The target was a bacterial metallo-beta-lactamase domain-containing protein.

Target sequence: MVVMTHLHRDHVGWNLSAQGTKFVPTFPNARYWMSETDWKACHDADVQPARFPNAPSCVWPLEQLGLIEFMRGEHAITRELTAVPTPGHTPGHVSILITSGNERALVLGDAAHSPVQIENPDWVSRADMDPDLTRQTRRALIERLDREQILVAAGHFEAPGFGRIVRLEGRRYWRGL

Starting minibinder: MRRYRVELIAEDGDIELDLPSPVISEREARRVAARVIELYGGPARVEESEDEIRYEFPSGRTLVLILVEQ

Modelled complex:
Amino acid sequence: MVVMTHLHRDHVGWNLSAQGTKFVPTFPNARYWMSETDWKACHDADVQPARFPNAPSCVWPLEQLGLIEFMRGEHAITRELTAVPTPGHTPGHVSILITSGNERALVLGDAAHSPVQIENPDWVSRADMDPDLTRQTRRALIERLDREQILVAAGHFEAPGFGRIVRLEGRRYWRGL
Amino acid sequence: MRRYRVELIAEDGDIELDLPSPVISEREARRVAARVIELYGGPARVEESEDEIRYEFPSGRTLVLILVEQ
Repeated sequence: MVVMTHLHRDHVGWNLSAQGTKFVPTFPNARYWMSETDWKACHDADVQPARFPNAPSCVWPLEQLGLIEFMRGEHAITRELTAVPTPGHTPGHVSILITSGNERALVLGDAAHSPVQIENPDWVSRADMDPDLTRQTRRALIERLDREQILVAAGHFEAPGFGRIVRLEGRRYWRGL
Repeated sequence: MRRYRVELIAEDGDIELDLPSPVISEREARRVAARVIELYGGPARVEESEDEIRYEFPSGRTLVLILVEQ
């Protein structure tokens, strides 16, 4: 299975490759899980060219191939994998909660791009499609990650990209492993 | 009172990310700078001008403190 946190070009670029006049899936036997909300957004003519420029070549052909699974709201993909809505960076952005026994980890996606945004949640970028929603989502997410002590996998953070939220003198900090 | 906008500029593959703060106090800007230095290690180069302090890190990251109000 392939699970996408959102449909920006840097997160979908490996889905398909060109072969002559057609697109061939990189993993032809896989299901491609994506947010239905982002699927709709990447077909919006007022939004797609600027915000999802690679959707026509890297996302849309998956429908014709019958390879798409949609995530709608908080969505159990498997017993171990749950899509958790974390909108703002894109309308349909999700983080992926992994549960194994009593242990949990969250694949963050682009809900934050740096530890500095974990520690200072109001820091949004031009890449965030809805800055106010991004701030709201990030604050709620940080509160949950801290309260529940969930391990975080953060693909944009400095290596190793795994850590937890810790408290020191009433402030929240990123602690990398 | 001095107030700053702080920006973290980072490259992630082919993508440059600009992560600006809101306008914050001098105290908060200094706290953030100290924390960023701790996260990324001491800067290779520090440049100060009349209205800007720029920290350039070996990783290619840049932290900028921009004076916006005095």

Every structure and binding effect described here was computed rather than measured.

Our first candidate grafted V32L onto the starting design, and its predicted grip on the target loosened. In the binder's first helix, V32 had rested against target W123. Leucine kept that contact, but the binder shifted, and its E28 lost a salt bridge to target R171. There was probably too little room for a larger side chain.

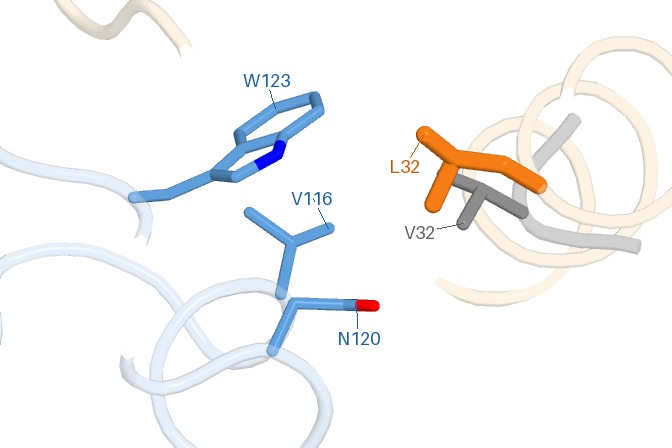
V32L near target V116, N120 and W123, with the old side chain gray, the new one orange and target residues blue. Only one of the repeated predictions is pictured each time, with dashes for its possible hydrogen bonds; some don't hold up in repeat predictions, and the text doesn't count them.

We next assessed I15E, which was predicted to bind more strongly and became the running best. In a binder loop, isoleucine had touched target D10, whereas glutamate hydrogen-bonded through its backbone to target S125. Binder E7 also gained a salt bridge to target R126. Removing a greasy side chain from beside an acid may have let the loop settle differently.

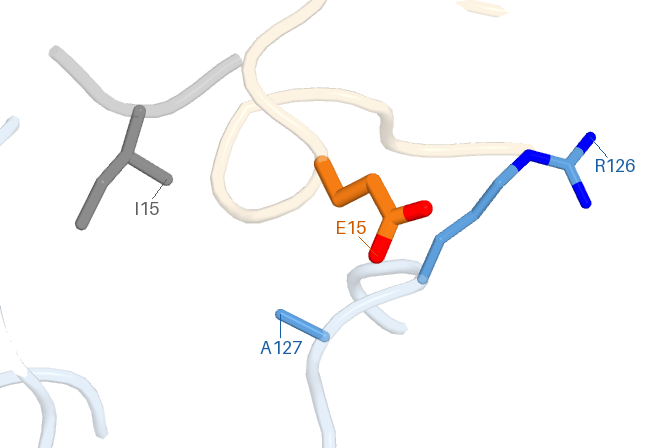
I15E near target R126 and A127, with the old binder laid onto the new pose.

The candidate carrying L39Y underperformed the running best in modelled binding. This helix leucine had leaned on target P115. Tyrosine did too, while reaching target W174 and hydrogen-bonding to its backbone and to target E119. However, binder R35 lost its own bond to that backbone, so the new contacts may have come at the expense of existing ones.

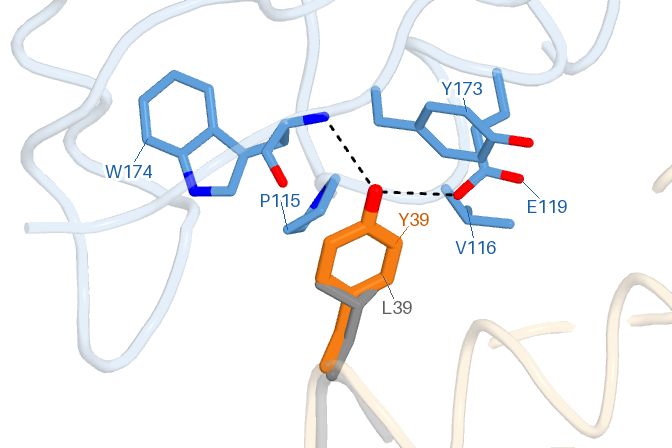
L39Y among target P115, V116, E119, Y173 and W174.

A candidate with E16R and R31E was built from the running best, and was predicted to be a far weaker binder. Loop residue E16 had hydrogen-bonded to target H8 and S125, despite lying near the target acids D10 and D110. Arginine found no stable contact. In the helix, R31 had lain against target R171, which glutamate only grazed. Both reversals looked electrostatically attractive, yet both gave up contacts, and we could not divide the blame.

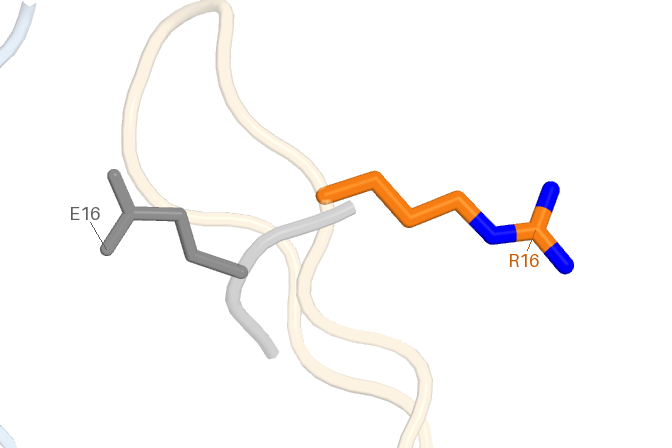
E16R, with the old binder laid onto the new pose and no target residue close enough to draw.

E15Y weakened predicted binding. Tyrosine settled against target H156, but binder positions 15 and 16 both lost their backbone hydrogen bonds to target S125. The ring seemed to have drawn the loop away from its polar partner.

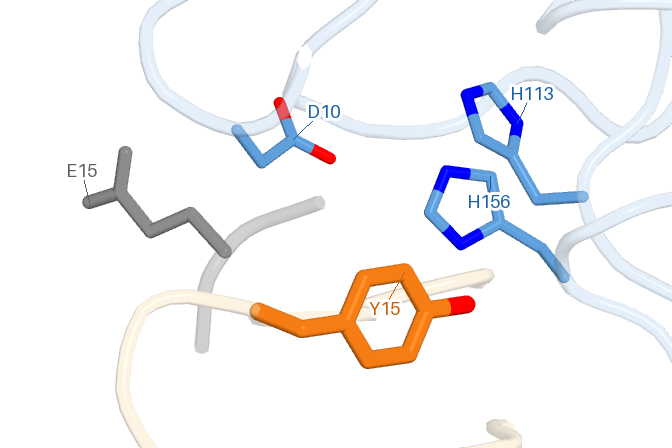
E15Y near target D10, H113 and H156, with the old binder laid onto the new pose.

Compared with the running best, the candidate carrying E15F showed a loss of predicted affinity. Phenylalanine exchanged the backbone bond to target S125 for contact with target H113 and H156, and binder E16 came away from target A127. With isoleucine and tyrosine also trailing glutamate, hydrophobic bulk appeared to suit this position poorly.

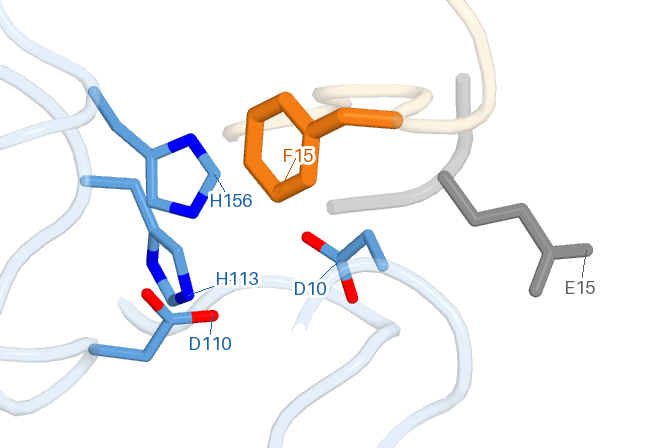
E15F near target D10, D110, H113 and H156, with the old binder laid onto the new pose.

Grafting V6A and V32A onto the running best improved its modelled grip, and both were carried forward. These valines, in the first strand and the helix, had each touched target W123, as did the alanines. Binder L63 now reached that tryptophan too, and binder P20 gained a backbone hydrogen bond with target V124. Smaller side chains plausibly let the large ring nestle in, though neither substitution was tested alone.

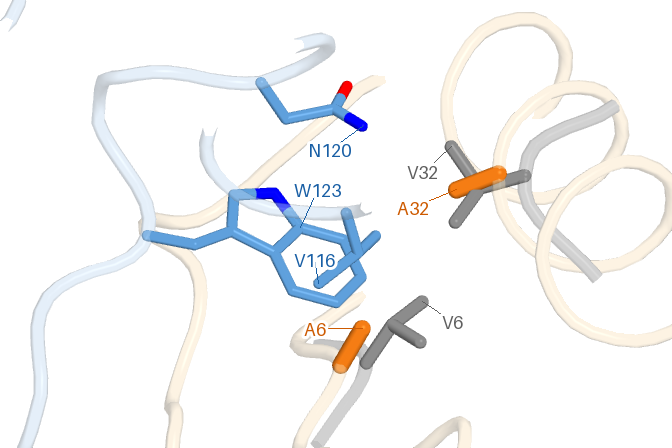
V6A and V32A near target V116, N120 and W123.

When we assessed P20V, it was predicted to bind more strongly, and it became the running best. Like proline, valine at this loop position paired its backbone with target V124 and lay against target R126. Some contacts elsewhere disappeared, including the salt bridge from binder D18 to that arginine, so the contacts did not explain the gain.

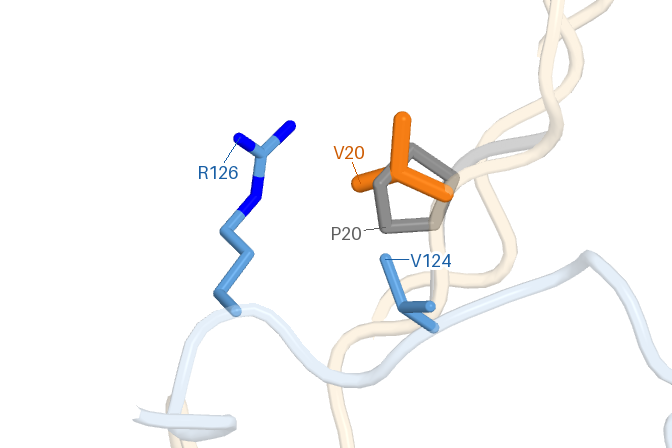
P20V beside target V124 and R126.

The candidate carrying D18P fell short of the running best in predicted binding. Proline preserved the aspartate's packing and backbone bond with target R126. But binder E7 lost its salt bridge to that residue, and binder E15 lost its backbone bonds to target S125 and A127. Proline's rigidity may have distorted the neighboring stretch of loop.

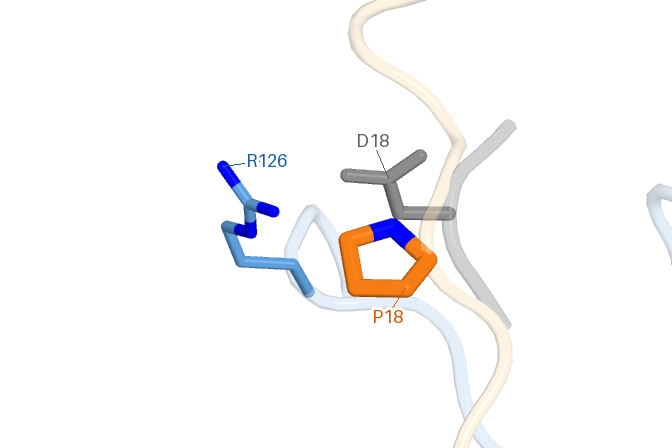
D18P beside target R126.

The E15A candidate, built from the running best, was predicted to be neither clearly stronger nor weaker, so glutamate stayed. Alanine made the same backbone bonds to target S125 and A127. This suggested that position 15 contributed through its main chain, with little need for a charge.

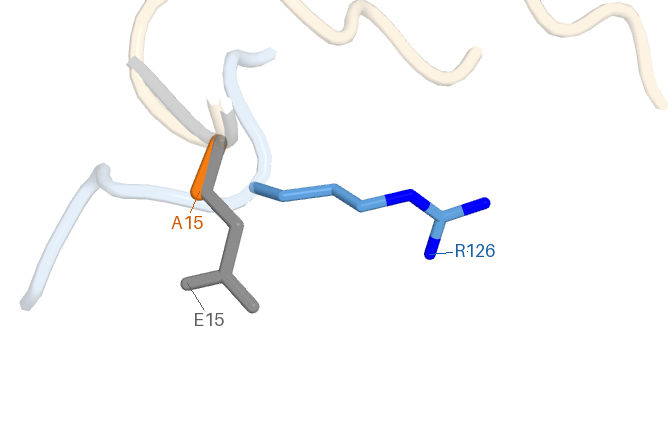
E15A near target R126.

Together, E16I and S21D greatly weakened predicted binding. In the binder loop, E16 had hydrogen-bonded to target H8 and H89, while S21 had touched target W123. This candidate could not be placed reliably on the target, so its contacts were unknown. Removing a polar partner from the histidines or putting a charge beside the tryptophan could each have been costly.

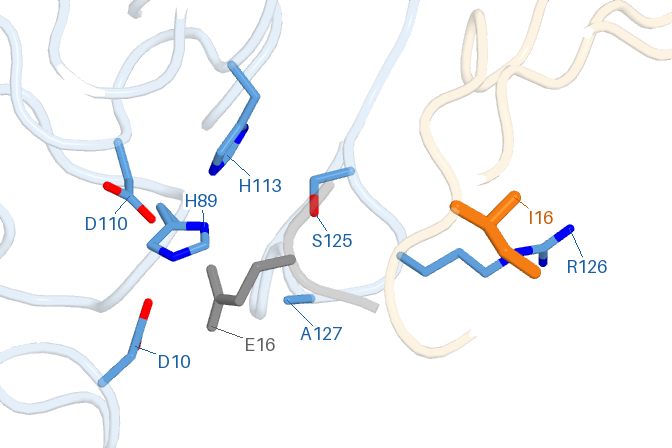
E16I, laid onto the earlier design's pose, near target D10, H89, D110, H113, S125, R126 and A127.

Relative to the running best, the S21A candidate lost predicted affinity. Alanine still met target W123, while binder R35 slipped off target Y173 and binder L39 reached target V116. The serine hydroxyl might have helped shape the loop, but the contacts offered no clear explanation.

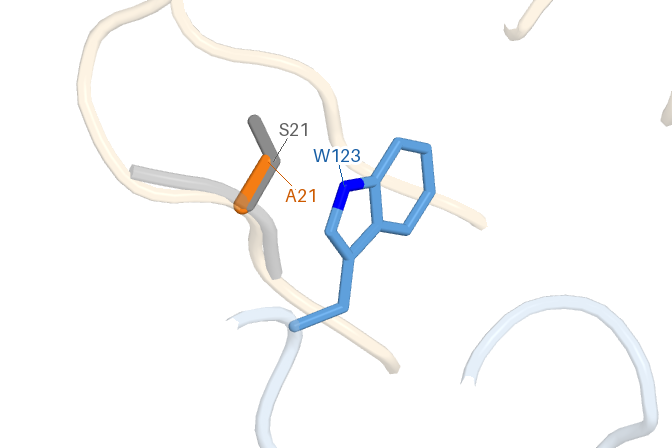
S21A beside target W123.

Grafting Y40N onto the running best left its predicted grip about the same, and it was not kept. The helix tyrosine had rested on target E158, which the shorter asparagine scarcely reached. Binder R35 and V36 gained contacts with target W174 and V116, respectively, perhaps making up for the missing ring.

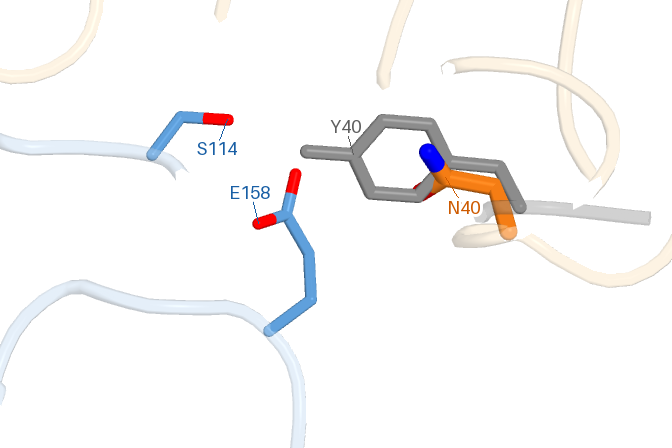
Y40N near target S114 and E158.

We then assessed R31Y, which was expected to bind about as strongly as the running best and was set aside. Tyrosine maintained the contact with target R171, removed the pairing of positive charges and added a hydrogen bond to target Y173. Apparently that repulsion had cost little.

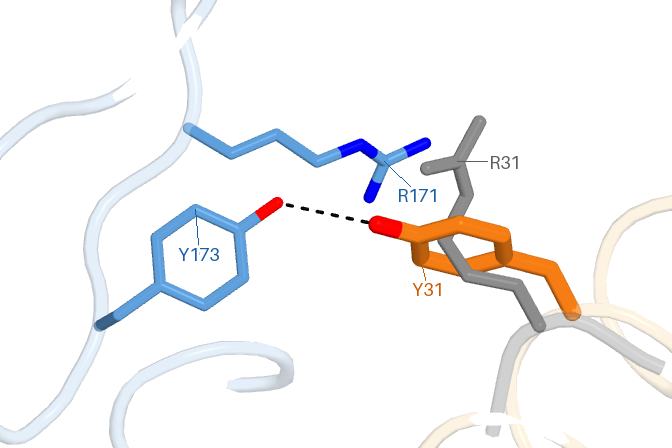
R31Y beside target R171 and Y173.

The candidate carrying S21D and Y40F fell far below the running best in modelled binding. Aspartate stayed against target W123 and added a hydrogen bond to it, and phenylalanine still touched target E158. Binder E16, however, lost its bond to target H89. Since position 40 had tolerated asparagine, a charge partly shielded from water at position 21 was a plausible cause, but S21D was never isolated.

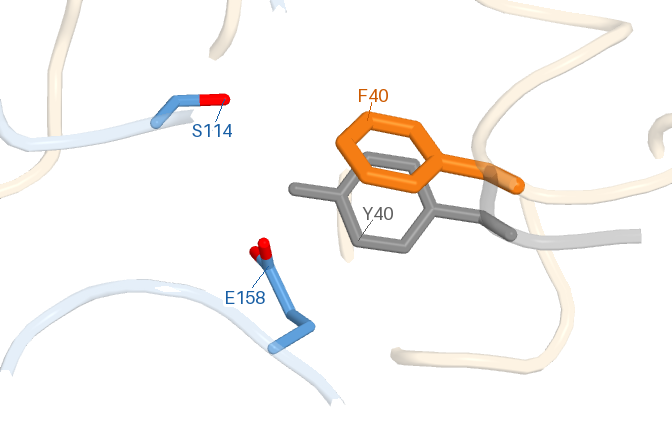
Y40F near target S114 and E158.

The E7P candidate was built from the running best and predicted to bind about equally well, so it was not adopted. Proline in the first strand gave up the salt bridge to target R126 and had no lasting target contact. Binder D18 formed a bridge to that arginine instead, which may have compensated.

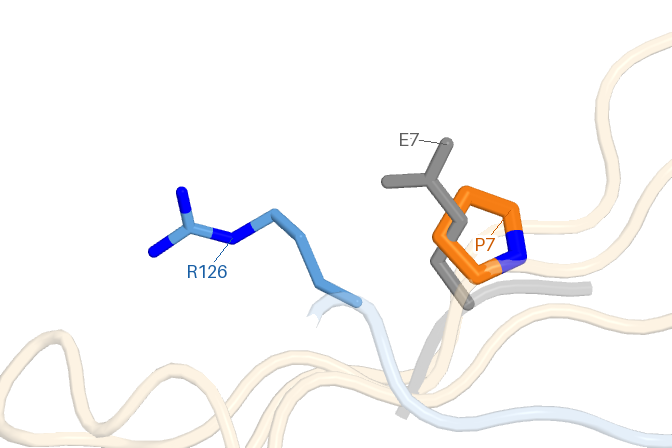
E7P near target R126.

The best design overall therefore carried V6A, I15E, P20V and V32A. Its predicted binding was far better than at the start, and its interface was modelled with confidence.

Final sequence: MRRYRAELIAEDGDEELDLVSPVISEREARRAAARVIELYGGPARVEESEDEIRYEFPSGRTLVLILVEQ

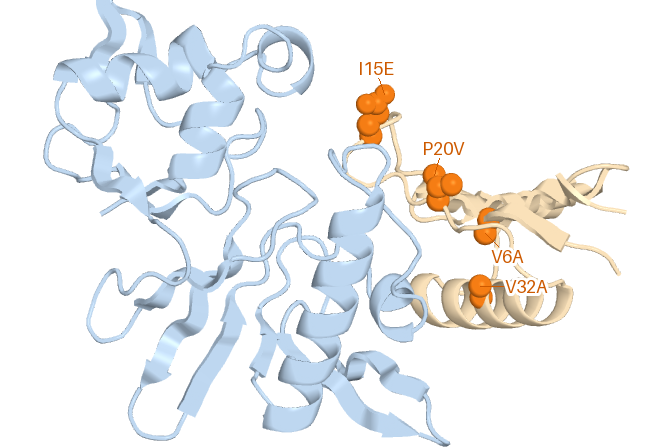
The final complex, with the target pale blue, the binder pale orange and side chains that differ from the start as orange spheres.

So what did this target want? The predictions favored a binder loop, from positions 15 to 20, whose backbone hydrogen-bonded along target V124 to A127. Within it, they favored glutamate or alanine at 15, aspartate over proline at 18, and valine over proline at 20. Binder E16 reached the target histidines and seemed worth preserving, although it was only replaced alongside other substitutions.

Around target W123, the predictions favored small binder side chains: alanines at 6 and 32, taken together, and serine at 21. Along the helix, binder R35 supplied a salt bridge to target E119, and leucine at 39 suited target P115 better than tyrosine did. Binder positions 7, 31 and 40 each tolerated a quite different residue.

The predictions argued against hydrophobic bulk at binder position 15, a larger side chain at 32, the paired charge reversals at 16 and 31, and both combinations containing S21D. Extra side-chain contacts were a poor trade when the loop lost its backbone bonds.